Target, a tail fiber assembly protein from Enterobacteriaceae: MINFKKFTSYTPDEDKSELVEAGVVFLRDENGNDWYECQKFFHENTIKIVYDSDNIVVSISNDVSTLWPVGASVAEIEILPEGVDINGNWMFDGKNVVERVRTADELKAMAESRRTG

Starting nanobody: QVQLVESGGGLVQAGGSLRLSCAASGFPVLAGYVYWYRQAPGKEREWVAAINLIYGDTRYADSVKGRFTISRDNAKNTVYLQMNSLKPEDTAVYYCNVRLYVYRSGPEDYWGQGTQVTVSA

Co-folded model of the target and the binder:
Amino acid sequence: MINFKKFTSYTPDEDKSELVEAGVVFLRDENGNDWYECQKFFHENTIKIVYDSDNIVVSISNDVSTLWPVGASVAEIEILPEGVDINGNWMFDGKNVVERVRTADELKAMAESRRTG
Amino acid sequence: QVQLVESGGGLVQAGGSLRLSCAASGFPVLAGYVYWYRQAPGKEREWVAAINLIYGDTRYADSVKGRFTISRDNAKNTVYLQMNSLKPEDTAVYYCNVRLYVYRSGPEDYWGQGTQVTVSA
Repeated sequence: MINFKKFTSYTPDEDKSELVEAGVVFLRDENGNDWYECQKFFHENTIKIVYDSDNIVVSISNDVSTLWPVGASVAEIEILPEGVDINGNWMFDGKNVVERVRTADELKAMAESRRTG
Repeated sequence: QVQLVESGGGLVQAGGSLRLSCAASGFPVLAGYVYWYRQAPGKEREWVAAINLIYGDTRYADSVKGRFTISRDNAKNTVYLQMNSLKPEDTAVYYCNVRLYVYRSGPEDYWGQGTQVTVSA
């Protein structure tokens, strides 16, 4: 299962300095894997997701090169549920995309917001 | 003004060769990914070849592997598709797509207008 976690920007080695000068922003995951280099490991026409630090799915594509995972993680998955969206209602549990389970604190905050709104 | 212009299409007999060009203007340097796609009449557009201009990797669809080669000339901001051993089933309009990653904005796509390739039996 392909899952590259926690991409952040970084300054690459000097052999890439011309690209940095041209405005290319380099990202690497928590293990030092460069985003542009690691894209070759994803399979063609599979499902790729970007998920944030709360495991919320924020992007979905079959073409990994369309994704921009700054501050986020990228995984390849086998099954995309019916009705999935990127509006904060779906999360990645480490294997599958599943409907988001709201915490008690989140439910309490939502109830308070409705009362004051 | 940012533009991509494909050229090099034409009519060729089976077994022949063509070289397509995707020339980019309005970019300071061609830094990103370049894809070639093709679309035959009545069919969905399909991916053909890709080059990662950051790391130099190339990838090919199974139907063209061993016959087509993607390459670049950075001095001219141009990417090429060398097509050898052409078959009638390679007949299509060929498009280049450039996908750039700059300034934390994420990928930006640019498409050419396409160039016709016709392979006679």

The site spans the target's helical residues around Leu19, Tyr36 and Ser65, and loops bearing Gly23 to Phe26, Glu44, Asp63 and Trp68. Numbering runs sequentially along each chain, without an antibody scheme. All structures and binding outcomes here are computed, not measured. Each round mutates the baseline, the best nanobody so far.

## Round 1

Q: The binder takes arginine in place of both Leu30 and Val102, and serine in place of Tyr103. Leu30 has no lasting contact; the other two meet target Gly23, Tyr103 with a backbone hydrogen bond. Is predicted binding more or less avid?

A: More avid, and this becomes the baseline. Arg30 reaches target Leu19, Arg102 keeps Gly23, and Ser103 skims Val25 and Trp68. Binder Tyr101 gains a backbone hydrogen bond to target Val25, while Tyr33 loses one to Tyr36. CDR3 may sit better, but no single mutation can be credited.

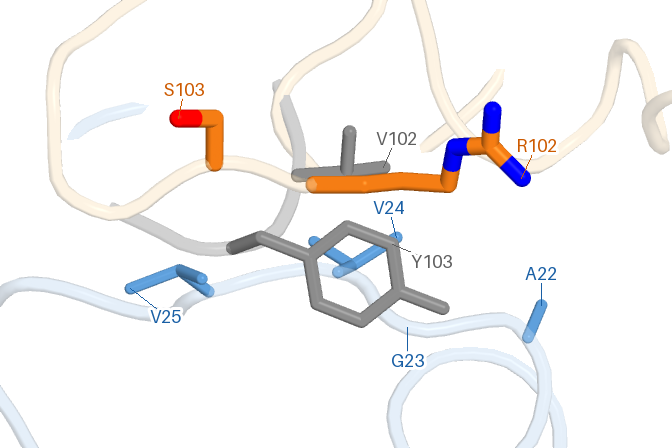
Arginine at 102 and serine at 103 near target Ala22 to Val25, with old side chains gray, new ones orange and target residues blue. In every panel, a dashed line is a polar contact in that particular model; a bond that most other predictions lack is treated as absent in the text.

## Round 2

Q: Proline goes in place of CDR2's Tyr55, which touches target Lys16, Asp34, Tyr36 and Glu37 and hydrogen-bonds to Asp34. Is the predicted effect enhancing, neutral or detrimental?

A: Neutral; the baseline stays. Proline loses those contacts and binder Arg59 loses its salt bridge to target Glu44, though Ile54 gains Glu37. The tyrosine apparently contributes less than its contacts suggest.

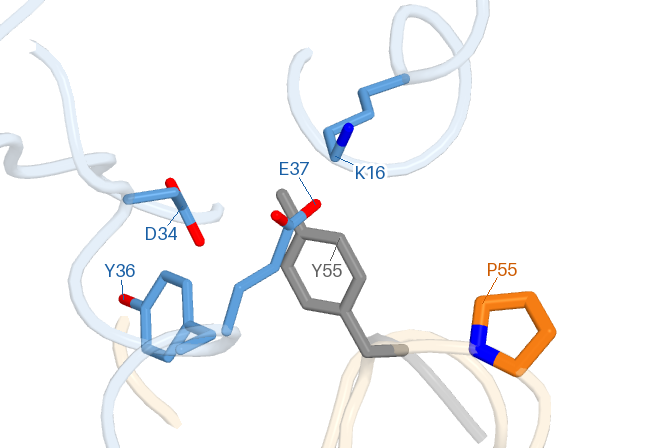
Proline at 55, with target Lys16, Asp34, Tyr36 and Glu37.

## Round 3

Q: CDR2's Asp57 rests against target Lys40. Is threonine in its place a predicted upgrade?

A: No, a sideways move, and it is not kept. Threonine lets go of Lys40, suggesting that this contact matters little.

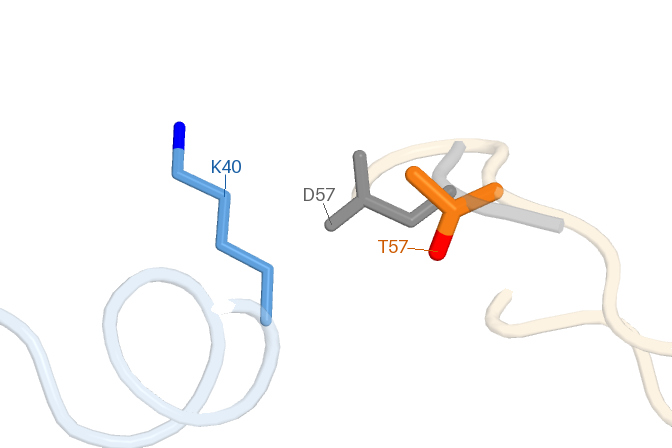
Threonine at 57, with target Lys40.

## Round 4

Q: Is lysine in place of CDR1's Arg30, which lies against target Leu19, tolerated without predicted loss of affinity?

A: Yes, with little change, so arginine stays. Lysine keeps Leu19 and forms a salt bridge with Glu18. Either long, positive side chain seems to suit this spot.

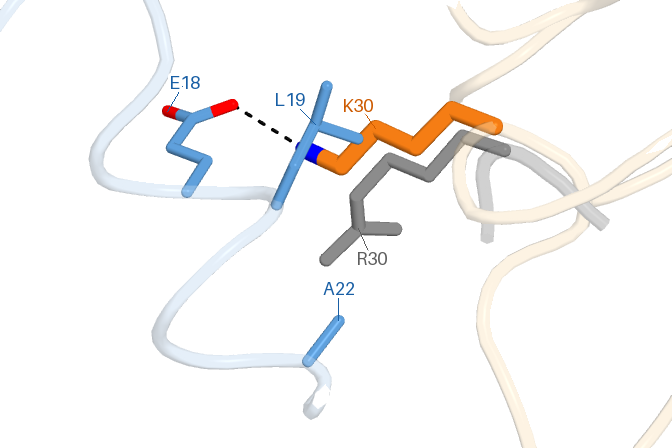
Lysine at 30, with target Glu18, Leu19 and Ala22.

## Round 5

Q: The binder takes isoleucine in place of Tyr35, phenylalanine in place of Tyr101 and threonine in place of Gly106. Both tyrosines hydrogen-bond to target Ser65; Tyr101 also meets Val25, Tyr36 and Trp68, and Gly106 grazes Trp68. Is this predicted to be favourable or unfavourable?

A: Strongly unfavourable. Both bonds to Ser65 vanish, and Phe101 keeps Val25 and Tyr36 but loses Trp68. The missing hydroxyls are a plausible cause, though Thr106, still grazing Trp68, may contribute.

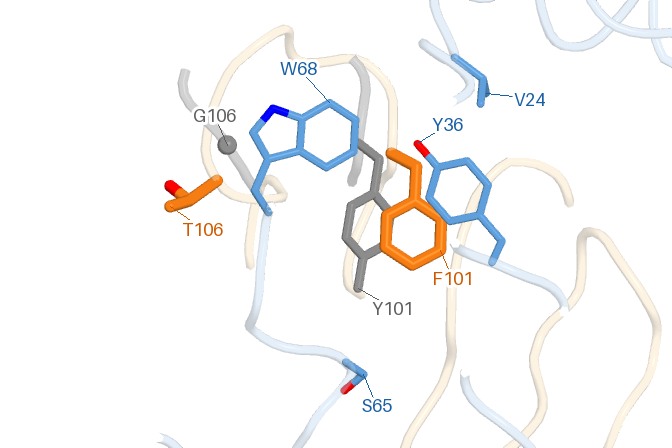
Phenylalanine at 101 and threonine at 106, with target Val24, Tyr36, Ser65 and Trp68.

## Round 6

Q: CDR1's Gly32 makes no lasting target contact. Does alanine in its place weaken or strengthen the predicted grip?

A: It strengthens it, giving a new baseline. Alanine makes no lasting contact either, so contacts do not explain the gain. Its methyl group may steady the loop.

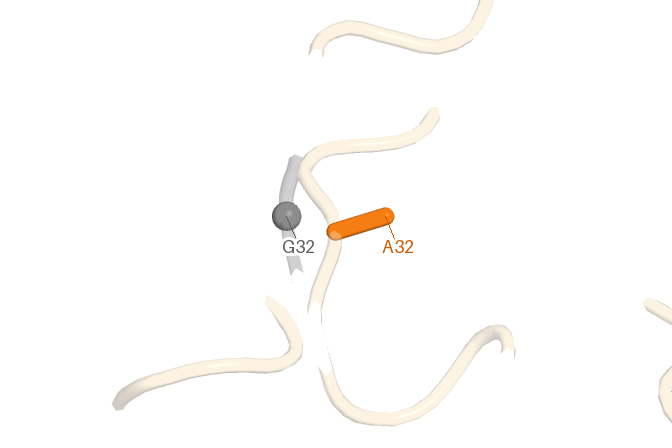
Alanine at 32, with no target residue close enough to draw.

## Round 7

Q: With isoleucine in place of CDR1's Val34, which has no regular target contact, is binding predicted to be more or less avid?

A: Much less avid, with no reliable binding arrangement. This position typically faces the nanobody's core, where extra bulk could displace the neighbouring Tyr33 and Tyr35.

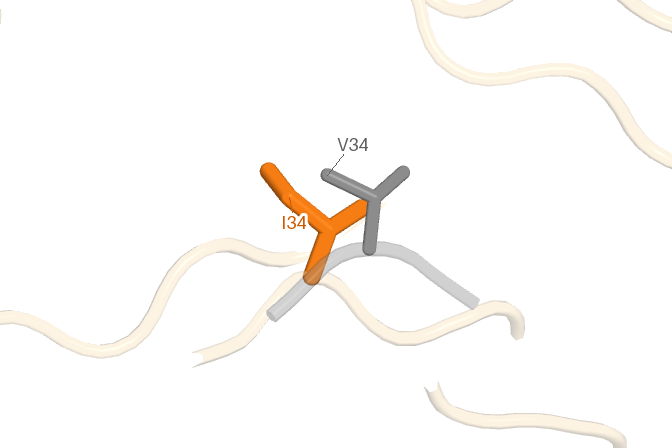
Isoleucine at 34, with no target residue near enough to show.

## Round 8

Q: The binder takes serine in place of Ala31, leucine in place of Arg99 and phenylalanine in place of Tyr101. Ala31 brushes target Leu19, Ala22 and Val24. Arg99 forms a salt bridge with Asp63 and touches Thr66, and like Tyr101 it hydrogen-bonds to Ser65. How should the predicted effect be classified?

A: Highly detrimental; the complex becomes uncertain. Leucine and phenylalanine cannot make those side-chain bonds, a likely cause, although the three effects cannot be separated.

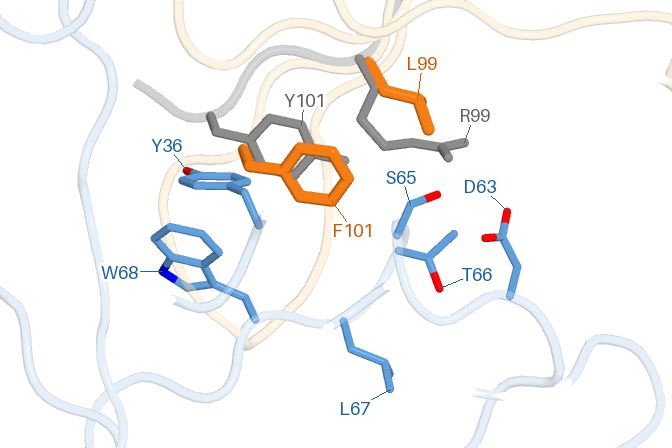
Leucine at 99 and phenylalanine at 101, laid onto the earlier pose near target Asp63, Ser65 and Trp68.

## Round 9

Q: The binder takes phenylalanine in place of Ile54, tyrosine in place of Arg104 and glutamine in place of Gly106. Ile54 contacts target Val24 and Tyr36. Arg104 touches Val25 and hydrogen-bonds to Ser9 and, through backbone, to Trp68, which Gly106 skims. Is this a predicted upgrade?

A: No, a large downgrade. The binder shifts: Phe54 meets Lys16 and Leu19, Tyr104 touches Ser9 and Val25 without hydrogen bonds, and Gln106 stays clear. Binder Arg59 and Arg99 lose their salt bridges, so the damage seems to spread beyond the mutated positions.

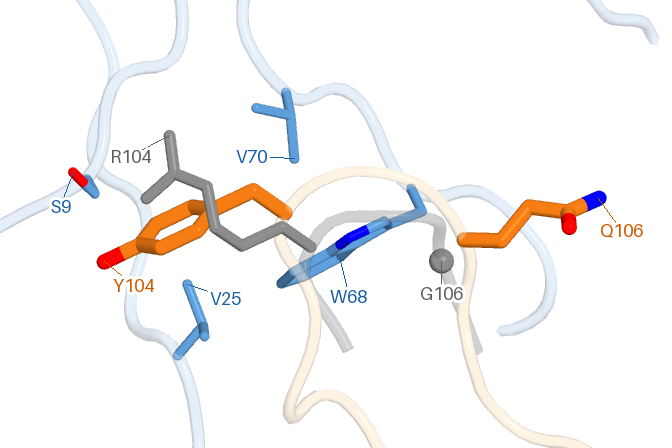
Tyrosine at 104 and glutamine at 106, with target Ser9, Val25, Trp68 and Val70.

## Round 10

Q: CDR1's Tyr33 nestles against target Tyr36, Gln39 and Ser65, hydrogen-bonding to Gln39. Is leucine in its place predicted to be tolerated?

A: No, much of the predicted affinity is lost. Leucine only brushes Gln39 and Ser65, and new contacts from binder Asn52 and Ile54 do not compensate. Tyrosine's ring and hydroxyl probably suit this partly polar patch.

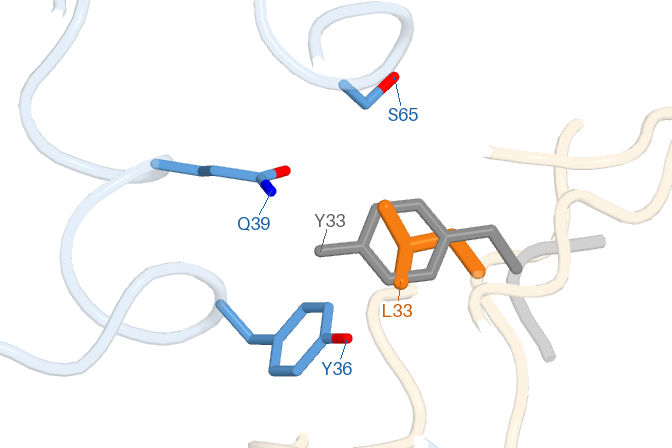
Leucine at 33, with target Tyr36, Gln39 and Ser65.

## Round 11

Q: The binder takes tyrosine in place of Arg59, lysine in place of Arg99 and proline in place of Gly106. The arginines pair with target Glu44 and Asp63 respectively, and the glycine borders Trp68. Is the prediction favourable or unfavourable?

A: Very unfavourable, with no dependable placement. Tyrosine removes a charge, lysine offers fewer hydrogen bonds than arginine, and proline restricts the backbone. Any could be responsible.

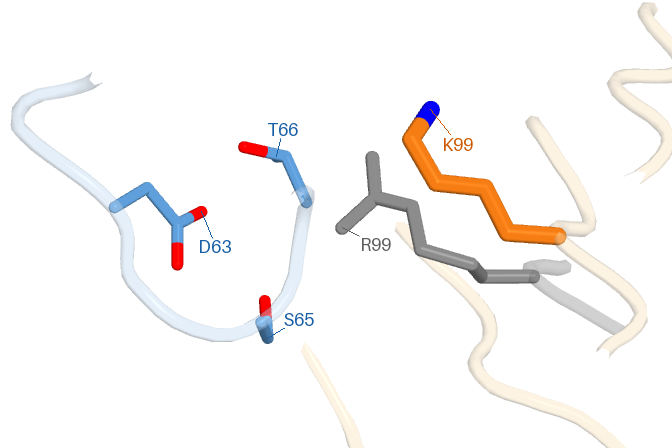
Lysine at 99, with target Asp63, Ser65 and Thr66.

## Round 12

Q: The binder takes lysine in place of Arg30, phenylalanine in place of Tyr55 and serine in place of Gly106. In this baseline they respectively pair with target Glu18, touch Glu37 and graze Trp68. Does the predicted grip weaken or strengthen?

A: It weakens greatly. Lys30 keeps its salt bridge and Phe55 touches more of the target, but Ser106 leaves Trp68 and binder Arg104 loses its bond to Ser9. Positions 30 and 55 tolerated change on the previous baseline, so suspicion falls on serine, without proof.

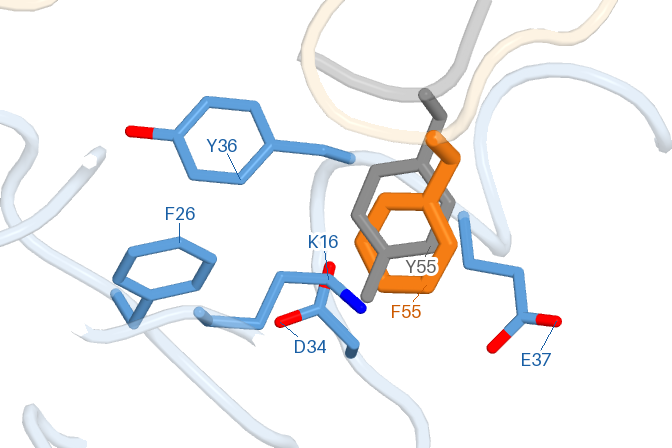
Phenylalanine at 55, with target Lys16, Phe26, Asp34, Tyr36 and Glu37.

## Round 13

Q: CDR3's Arg99 engages target Asp63, Ser65 and Thr66. With glutamate in its place, is predicted binding more or less avid?

A: Far less avid, and no convincing complex emerges. Glutamate would remove the salt bridge and probably repel Asp63.

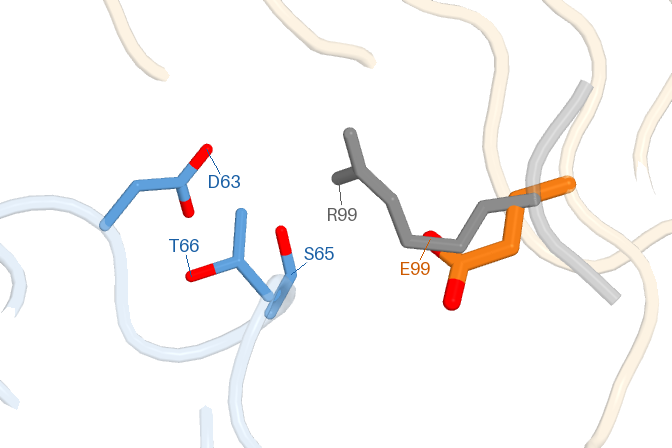
Glutamate at 99, with target Asp63, Ser65 and Thr66.

## Round 14

Q: CDR3's Ser103 lightly touches target Val25 and Trp68. Is leucine in its place predicted to be enhancing, neutral or detrimental?

A: Severely detrimental, leaving the binder's position unresolved. Branched leucine may crowd the present loop shape, though the starting design accommodates tyrosine here, so size alone is an incomplete explanation.

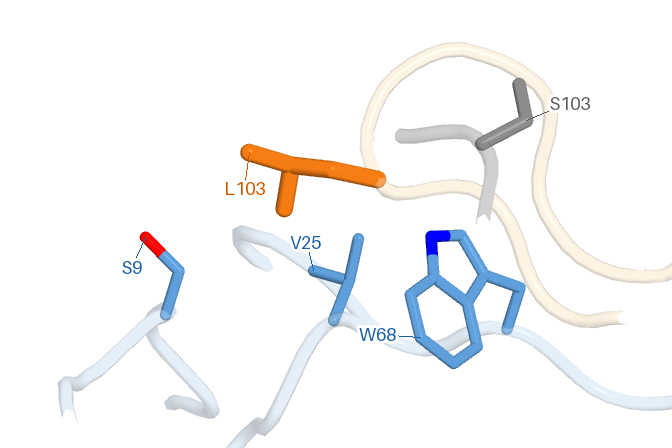
Leucine at 103, laid onto the earlier pose beside target Ser9, Val25 and Trp68.

## Round 15

Q: The binder takes asparagine in place of Tyr35, alanine in place of Tyr55 and isoleucine in place of Tyr101. Tyr55 touches target Glu37, and the others bond to Ser65. Is this an upgrade in predicted binding?

A: No, a steep downgrade, without a trustworthy complex. As in round 5, both tyrosines serving Ser65 are gone, which seems a likelier cause than the change at 55.

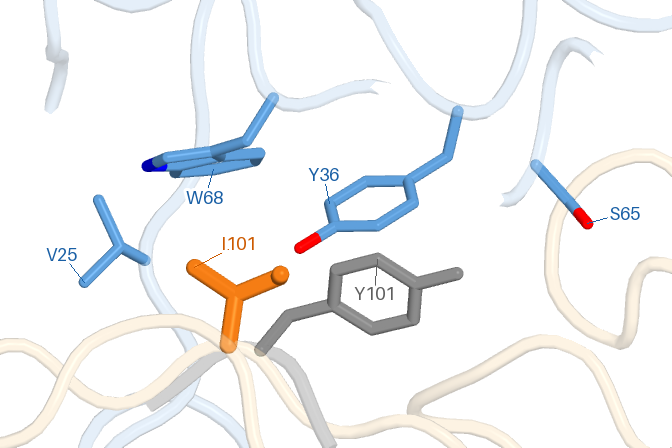
Isoleucine at 101, with target Val25, Tyr36, Ser65 and Trp68.

## Round 16

Q: Is phenylalanine in place of CDR3's Arg102, which leans on target Gly23, tolerated without predicted loss?

A: Yes, essentially unchanged, and arginine stays. The ring covers Ala22, Gly23 and Val24, suggesting that neither charge nor wider contact matters much here.

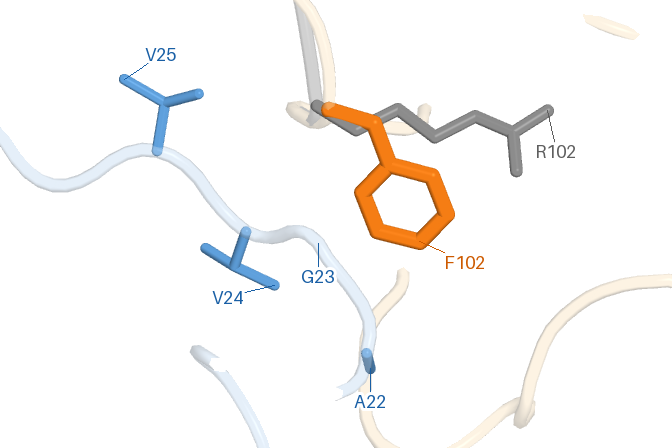
Phenylalanine at 102, with target Ala22 to Val25.

## Round 17

Q: CDR3 takes phenylalanine in place of Tyr101, asparagine in place of Gly106 and alanine in place of Pro107. All three border target Trp68; Tyr101 also bonds to Ser65, and Pro107 touches Thr66. Is this favourable for predicted binding?

A: It is strongly unfavourable, and no clear binding mode remains. A lost hydroxyl and an altered loop shape could both contribute.

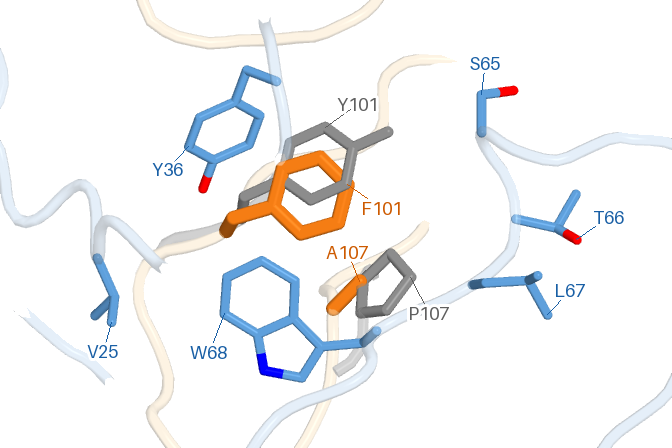
Phenylalanine at 101 and alanine at 107, with target Tyr36, Ser65, Thr66 and Trp68.

## Round 18

Q: CDR1's Ala31 sits close to target Leu19, Ala22 and Val24. Does leucine in its place weaken or strengthen the predicted grip?

A: It weakens it sharply, leaving the docking uncertain. The patch is hydrophobic but probably has too little room for leucine.

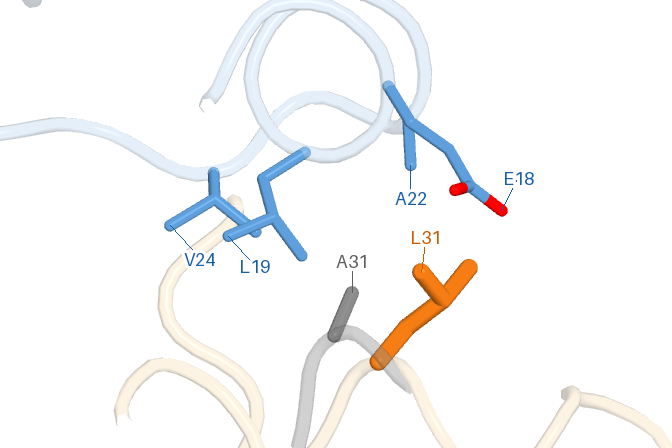
Leucine at 31, with target Glu18, Leu19, Ala22 and Val24.

## What the target wants

The best design comes from round 6 and carries Arg30, Ala32, Arg102 and Ser103. It is predicted to bind far better than the start, with a confidently modelled interface.

Final sequence: QVQLVESGGGLVQAGGSLRLSCAASGFPVRAAYVYWYRQAPGKEREWVAAINLIYGDTRYADSVKGRFTISRDNAKNTVYLQMNSLKPEDTAVYYCNVRLYRSRSGPEDYWGQGTQVTVSA

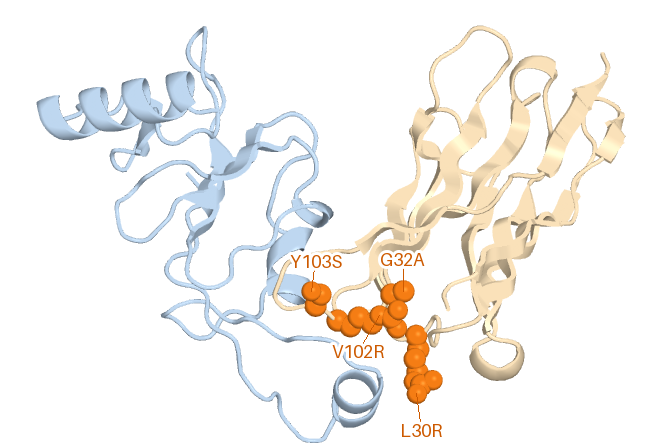
The final complex, with the target pale blue, the binder pale orange and side chains that differ from the start as orange spheres.

The predictions favor a binder with arginine at 99 facing target Asp63 and Ser65, and tyrosine at 33 against Tyr36 and Gln39. They also favor keeping Tyr35 and Tyr101 bonded to Ser65, along with Ile54, Arg59, Arg104, Gly106 and Pro107, although these were changed only in combination.

In the binder's loops, the predictions prefer alanine at 31 and 32, valine at 34 and serine at 103. Position 30 accepts arginine or lysine near target Glu18, and 55, 57 and 102 each tolerate a substitution. The changes to avoid are a negative charge at 99, leucine at 31, 33 or 103, and extra bulk at 34.